The target is a DUF1018 domain-containing protein from Bacteroidales.

Target sequence: MTEFERGAKVRRINTLMSACRLIPNRTDILALWDARSYDELTDNEIVALQAYMEFAHRAKTTPATDAIRRLRSQVLAHLTKLGMYASPEDWTKVNRFLLQRRICGRLLYMLDAQELQALVRKLRAIGDKKPATTSRPSVQVTPIYIIPGGGPTVVN

Starting minibinder: MTKKEKKKAKKLTKKVKKEIKKGKAFSKKDISKLYNSLAKLYNKAKDDKPKRRFFRMGLINLQLIKSNGKFDGMDDFFEVIENYLDDLD

The two are predicted to dock like this:
Amino acid sequence: MTEFERGAKVRRINTLMSACRLIPNRTDILALWDARSYDELTDNEIVALQAYMEFAHRAKTTPATDAIRRLRSQVLAHLTKLGMYASPEDWTKVNRFLLQRRICGRLLYMLDAQELQALVRKLRAIGDKKPATTSRPSVQVTPIYIIPGGGPTVVN
Amino acid sequence: MTKKEKKKAKKLTKKVKKEIKKGKAFSKKDISKLYNSLAKLYNKAKDDKPKRRFFRMGLINLQLIKSNGKFDGMDDFFEVIENYLDDLD
Repeated sequence: MTEFERGAKVRRINTLMSACRLIPNRTDILALWDARSYDELTDNEIVALQAYMEFAHRAKTTPATDAIRRLRSQVLAHLTKLGMYASPEDWTKVNRFLLQRRICGRLLYMLDAQELQALVRKLRAIGDKKPATTSRPSVQVTPIYIIPGGGPTVVN
Repeated sequence: MTKKEKKKAKKLTKKVKKEIKKGKAFSKKDISKLYNSLAKLYNKAKDDKPKRRFFRMGLINLQLIKSNGKFDGMDDFFEVIENYLDDLD
């Protein structure tokens, strides 16, 4: 890929982040690739990041079913109980939490019904514990069968 | 060792590219098979940070494709996957 072509892709990524109101979450999104800036990404990783941002934009503009809206509302309710709320203008906290790979590595509107149901169960379990808030128990529910049909088996 | 799994991943990637080129909804089953195949390659690359980063990139976007279906730029993504697998020793 030429530098000109790479520059065009980076500009498209920034345009998509702006359209999705994700500029405040740029570092959280880059962290999915263990990167702190676009300059740390290879040309192939820039292509993948653009694909991710095209998905995010498409998902944001796609009308949700009533079932999906209800599940998203349940997730937001649990997040509020955990001290993570979103206002209409500011989703930064909620997005930062969800963008963590151990949570889901995606935005709320990028999850399907099965993924939303699994997230509700996960958030309920977090809220029901009096946990050591900074450490994870060595829980064997990690990856292999939590989400049938190719869920994130590599979710730590 | 990973030679068999690399060959499987290449075959699945080509199959998915054909489905996209035809403009059809692709099989969620084929995406899941490719996801699992790349996940095995990811786990075997644990000491190779650039390889792990590449496969993780692939896994994230395959999960998105399964959840959300077709998107603009999908051809470029699968081309990148195929070319990387072709160059992989």

Every structure and binding change here comes from computer prediction rather than laboratory measurement.

## Step 1: The end of helix 3

Q: Could K66M/S67M/K70E/F71W boost the binder's affinity for the target?

A: No, predicted binding falls sharply, and the variant has no reliable placement. In the parent, the best design so far, K66 and S67 hydrogen-bond to the target's G149 backbone and E115. The K70 backbone bonds to target R58, and F71 rests against target A51 and F55. Methionines cannot keep those side-chain bonds, and tryptophan may be too bulky, but the four effects cannot be separated.

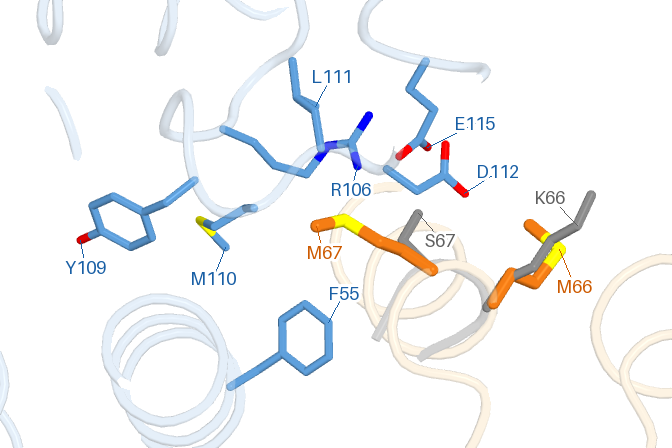
S67M and K66M near target M110, D112 and E115, with old side chains gray, new ones orange and target residues blue. These views use one predicted model apiece and draw its polar contacts as dashes; the text follows the consensus of the predictions, so the two can differ.

## Step 2: Position 65

Q: How would binding shift if the binder took on I65L?

A: It would be expected to weaken greatly. I65, on helix 3, lies against target F55, whereas the leucine variant cannot be docked with confidence. Both side chains are hydrophobic and equal in size, so the position of the branch may be what matters.

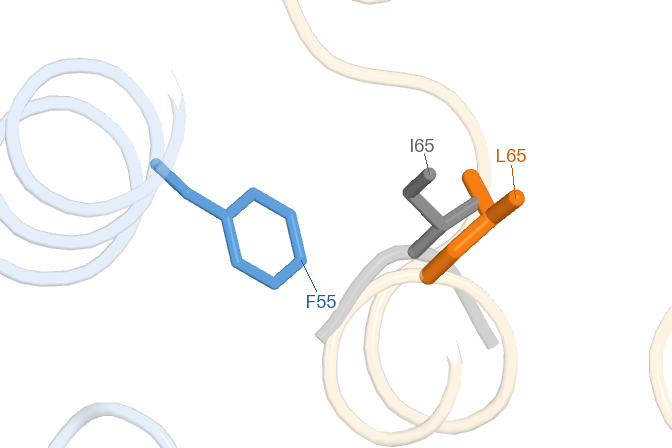
I65L beside target F55.

## Step 3: Position 72

Q: Is D72N affinity-enhancing, affinity-reducing or affinity-neutral?

A: Strongly affinity-reducing, in the prediction. The binder's loop residue D72 only grazes target E54, yet with asparagine no dependable complex emerges. So faint a contact does not explain the loss.

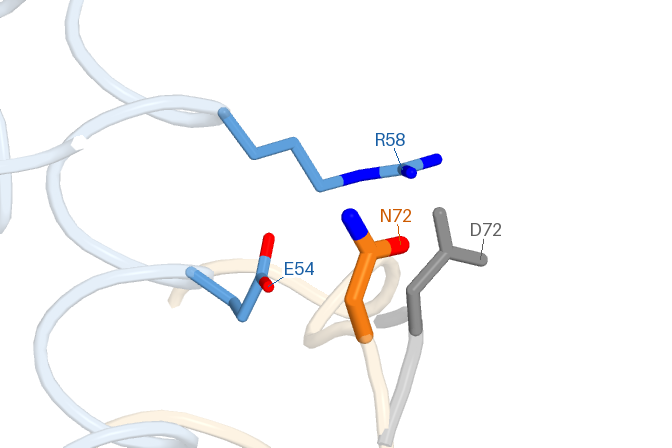
D72N near target E54 and R58, with the variant laid onto the parent's pose.

## Step 4: Position 76

Q: What does D76E do to binding?

A: It greatly enhances predicted binding. D76, on helix 4, forms a salt bridge with target K9. Glutamate keeps that bridge and also touches target V47, probably thanks to its extra methylene. The binder shifts, bringing M57 against target N44 and I60 against target L32 and W33, while R53 leaves the side of W33. This variant becomes the parent.

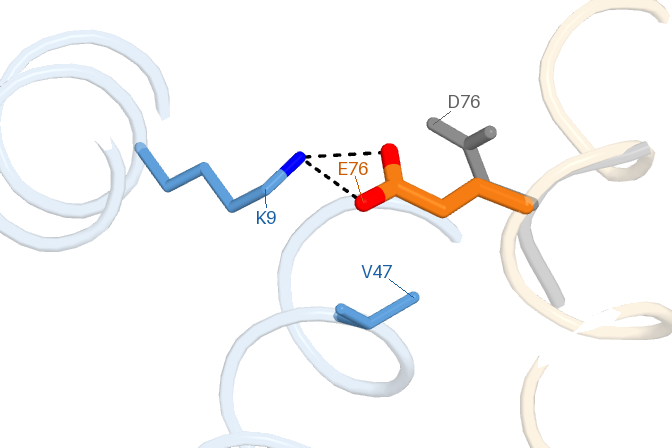
D76E with target K9 and V47.

## Step 5: The middle of helix 3

Q: Does M57K/I60V render the binder less effective?

A: Yes, it is predicted to be far less effective, with no trustworthy binding mode. M57 nestles among target W33, N44, E45 and A48, and I60 covers target L32, W33 and Y52. Lysine could pair with E45, but may pay heavily for burying its charge, while valine offers less surface than isoleucine. Either could be responsible.

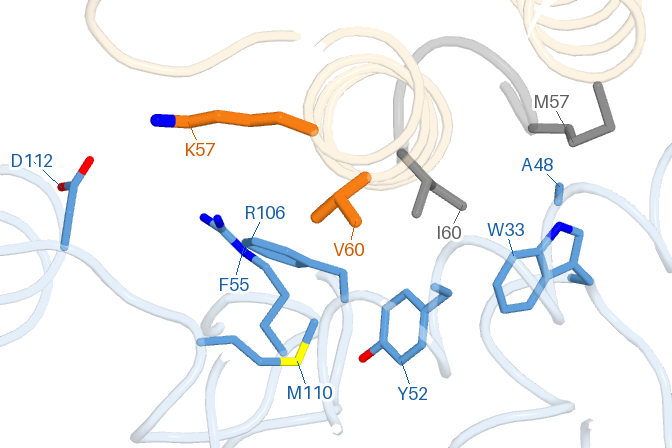
I60V and M57K near target W33, A48 and Y52.

## Step 6: Four scattered positions

Q: Could K10L/N68F/V80A/L88V boost binding?

A: Yes, it is predicted to do so. At the end of helix 3, N68 touches target F55, while in this model F68 reaches target M110 and L111, hydrophobic partners suited to a ring. On helix 4, A80 keeps the contacts V80 makes with target N44 and V47. Binder positions 10 and 88 make no lasting contact before or after.

The pose moves too: R53 regains target W33 and N61 meets target Y52, while M57 leaves target N44 and I60 leaves target L32. F68 is a plausible contributor, but nothing isolates it. All four replacements carry forward.

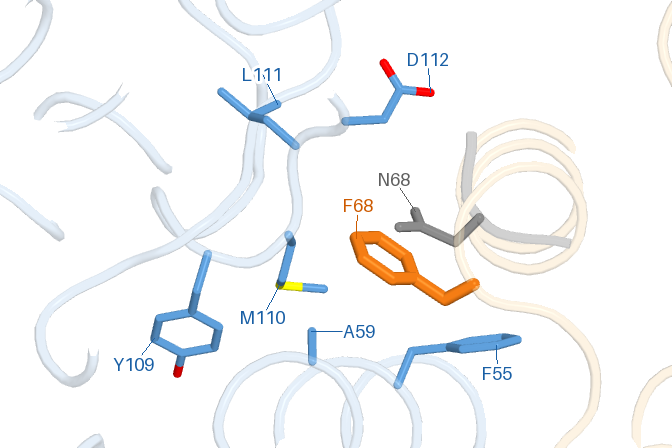
N68F near target F55, M110 and L111.

## Step 7: Positions 60 and 74

Q: How would binding shift with I60T/M74A?

A: It would be expected to strengthen. In this parent, I60 touches target Y52 and R106, whereas T60 sits between target W33 and Y52. A small, partly polar side chain may suit these aromatics, which have polar groups of their own. Binder position 74, on helix 4, has no stable contact either way.

Some contacts disappear, including the bond from R56 to the target's L32 backbone, so the gain is not fully explained and belongs to the pair. Both replacements enter the parent.

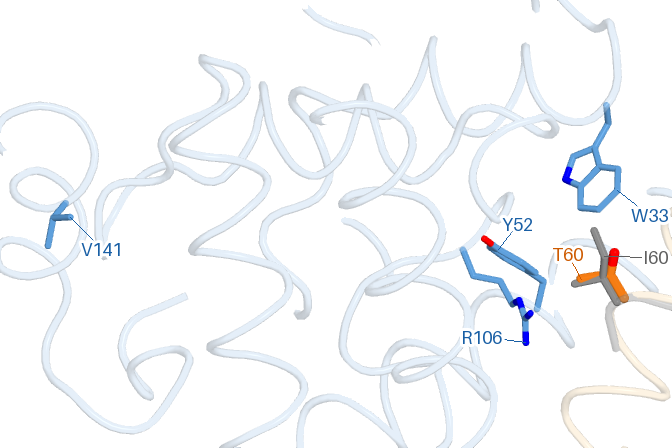
I60T near target W33, Y52 and R106.

## Step 8: Helices 1, 3 and 4

Q: Does I20G/N61Q/Y84F/D87E count as affinity-enhancing, affinity-reducing or affinity-neutral?

A: It is computed to be strongly affinity-reducing. N61 hydrogen-bonds to the target's A48 backbone, while the longer Q61 loses that bond and leans on target A51. T60 also loses target W33. Binder positions 84 and 87 at most brush target N44. G20 is away from the interface but could destabilise helix 1, so the lost bond is only one suspect.

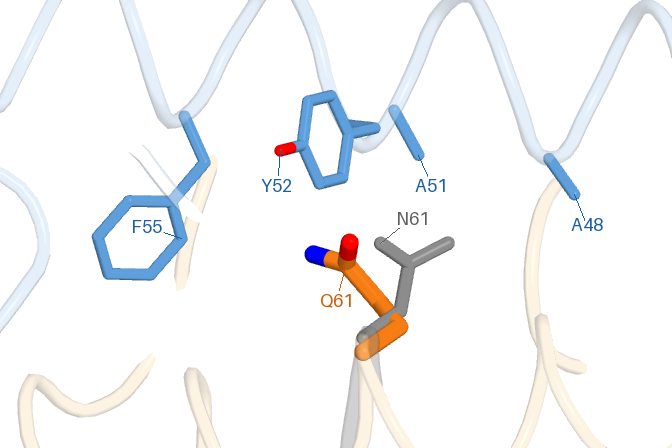
N61Q near target A48 and A51.

## Step 9: The arginines of helix 3

Q: What does R53Y/R56E do to binding?

A: It severely impairs predicted binding. R53 forms a salt bridge with target E45 and bonds to the target's E40 backbone. Y53 does neither, lying instead against target W33, D34 and R101. R56 pairs with target D34 but sits near the like-charged R101, and E56 bridges to R101 instead.

The binder shifts, and M57 loses target E45, A48 and L49 while gaining Y52. Relieving a repulsion apparently cannot repay the loss of the original pairings and packing.

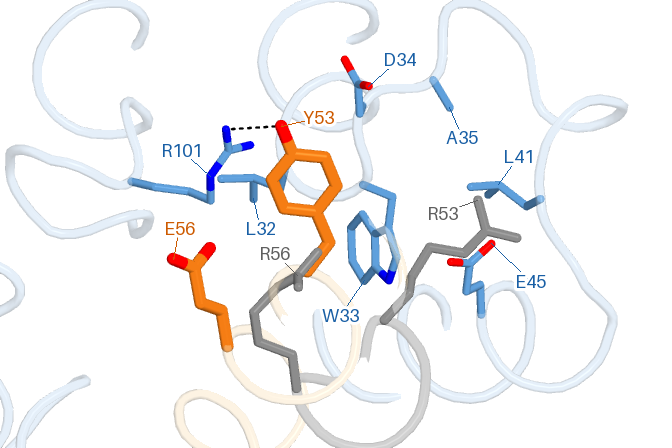
R53Y and R56E near target W33, D34, E45 and R101.

## Step 10: Along helix 3

Q: Does R53K/M57I/S67N/F68M make the binder less effective?

A: Yes, far less effective in the model, although much is preserved. K53 keeps the bridge to target E45 but bonds to the target backbone at W33 rather than E40. N67 holds target D112, as S67 does in the parent. I57 retains target W33 and A48 but loses E45 and L49, and M68 trades target M110 for R58 and A59 while keeping F55. Poorer filling around binder position 57 is one possible cause, untested alone.

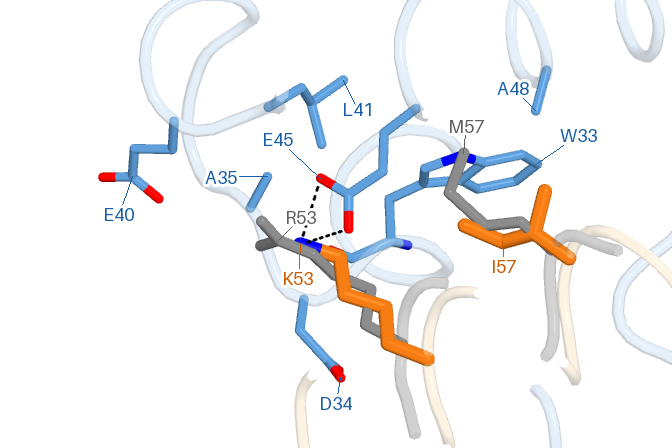
R53K and M57I near target W33, E40, E45 and A48.

## Step 11: Across helices 3 and 4

Q: Could F54A/N61Q/E76L/N83S boost binding?

A: No, it greatly reduces predicted binding, and the complex becomes uncertain. In the parent, F54 rests on target N44, N83 skims that same residue, N61 bonds to the target's A48 backbone, and E76 pairs with target K9. Leucine cannot form that salt bridge, alanine removes a ring, and glutamine already loses the A48 bond in step 8. Several losses may add up.

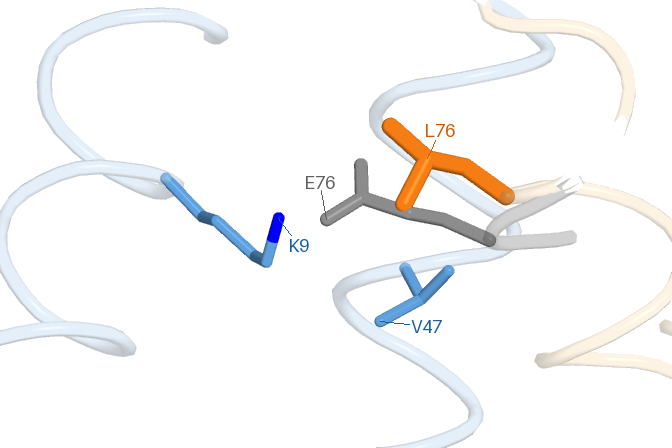
E76L near target K9 and V47, with the variant laid onto the parent's pose.

## Step 12: Positions 54, 68, 70 and 71

Q: How would binding shift with F54I/F68G/K70W/F71L?

A: It is predicted to weaken drastically, with no convincing pose left. The parent's F54 meets target N44, F68 meets target F55 and M110, and F71 meets target A51 and F55. Removing all three rings probably strips away much of the packing. K70 binds target R58 through its backbone, so tryptophan's effect there is harder to infer.

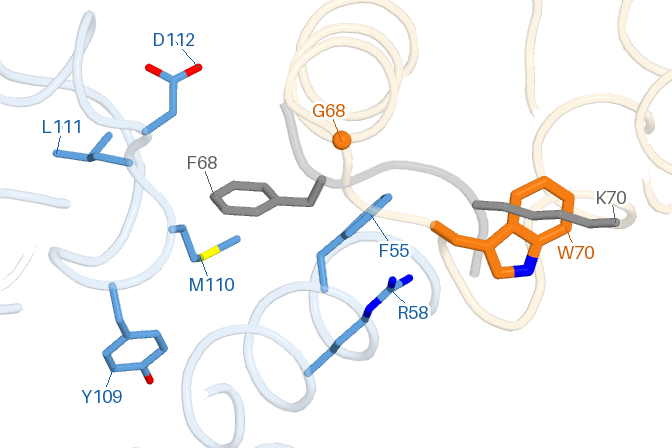
F68G and K70W near target F55, R58 and M110, with the variant laid onto the parent's pose.

## Step 13: Position 68

Q: Is F68I affinity-enhancing, affinity-reducing or affinity-neutral?

A: Roughly affinity-neutral, by prediction. Isoleucine keeps target F55 and touches target R58 and A59, giving up M110 and the backbone bond to R58. Elsewhere, N61 gains target F55 and S67 loses its bond to target D112. These exchanges seem to balance, suggesting that a ring is optional here. The parent keeps F68.

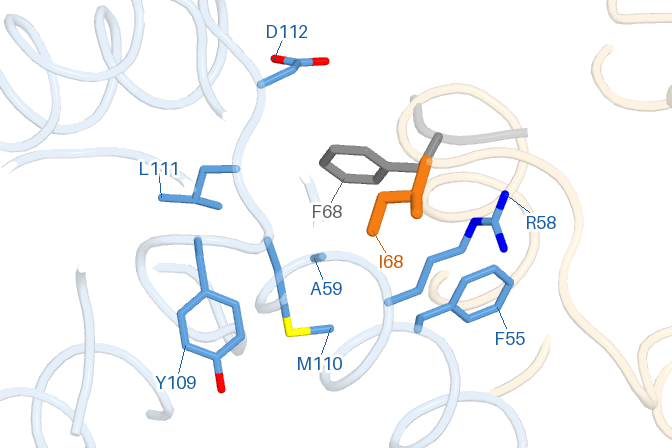
F68I near target F55, R58, A59 and M110.

## Step 14: Positions 71 and 77

Q: What does F71Y/F77W do to binding?

A: It badly impairs modelled binding, leaving the binder's position unresolved. F71 in the loop lies against target A51 and F55, and F77 on helix 4 against target A48 and A51. Those small alanines let rings approach the target helix closely, so an added hydroxyl or larger ring may not fit.

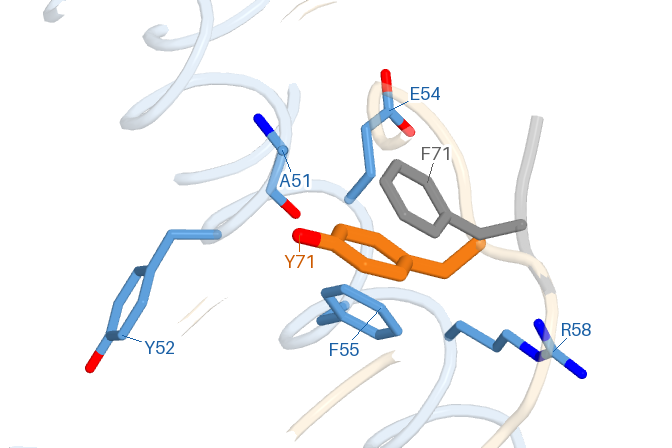
F71Y near target A51 and F55, with the variant laid onto the parent's pose.

## Step 15: Position 39

Q: Does A39S render the binder less effective?

A: No, it is predicted to be about equally effective. This helix 2 position makes no persistent target contact as alanine or serine, which fits the result. The parent keeps A39.

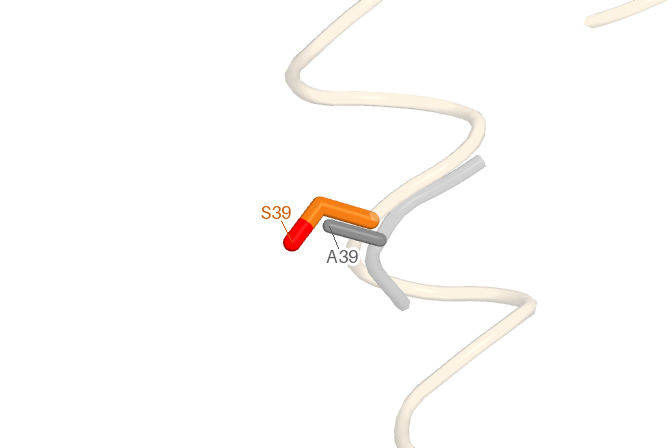
A39S, with no target residue close enough to draw.

## Step 16: Helix 3 and the following loop

Q: Could F54Y/N61S/L64F/K70A boost binding?

A: No, predicted binding drops steeply, and no credible arrangement is found. L64 sits among target Y52, F55, R106 and M110, where phenylalanine may be crowded. Serine may be too short to make N61's bond to the target's A48 backbone. Changes to F54, against target N44, and K70, backbone-bonded to target R58, could also contribute.

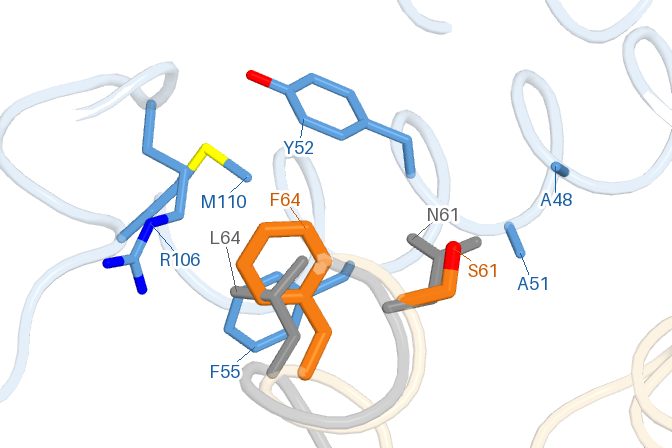
L64F and N61S near target A48, Y52, F55 and M110.

## What this target wants

The best design comes from step 7 and carries K10L/I60T/N68F/M74A/D76E/V80A/L88V. It has a confidently modelled interface and far better predicted binding than the start.

Final sequence: MTKKEKKKALKLTKKVKKEIKKGKAFSKKDISKLYNSLAKLYNKAKDDKPKRRFFRMGLTNLQLIKSFGKFDGADEFFEAIENYLDDVD

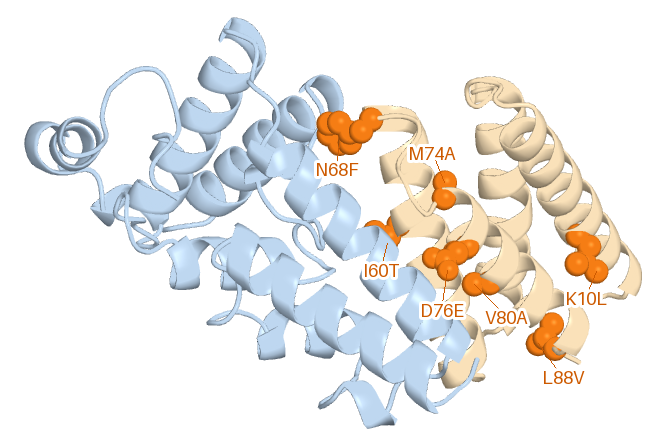
The final complex, target pale blue and binder pale orange, with side chains that differ from the start as orange spheres.

The predictions favor a closely fitted hydrophobic face along the target helix spanning N44 to R58. Binder M57, L64, I65, F71 and F77 supply much of it, with F54 and a small A80 beside target N44. Position 68 accepts phenylalanine or isoleucine, and threonine at 60 fits between target W33 and Y52.

Around that face, they favor glutamate at binder position 76 for target K9, the clearest single gain. The best design also keeps arginines at 53 and 56 for target E45 and D34, asparagine at 61 for the target's A48 backbone, and serine at 67 for target D112.

They disfavor leucine at binder position 65 and asparagine at 72, each costly alone. With less certainty, since these replacements come in groups, they argue against enlarging 64, 71 or 77, replacing M57 or N61, and removing the charges at 53, 56 or 76.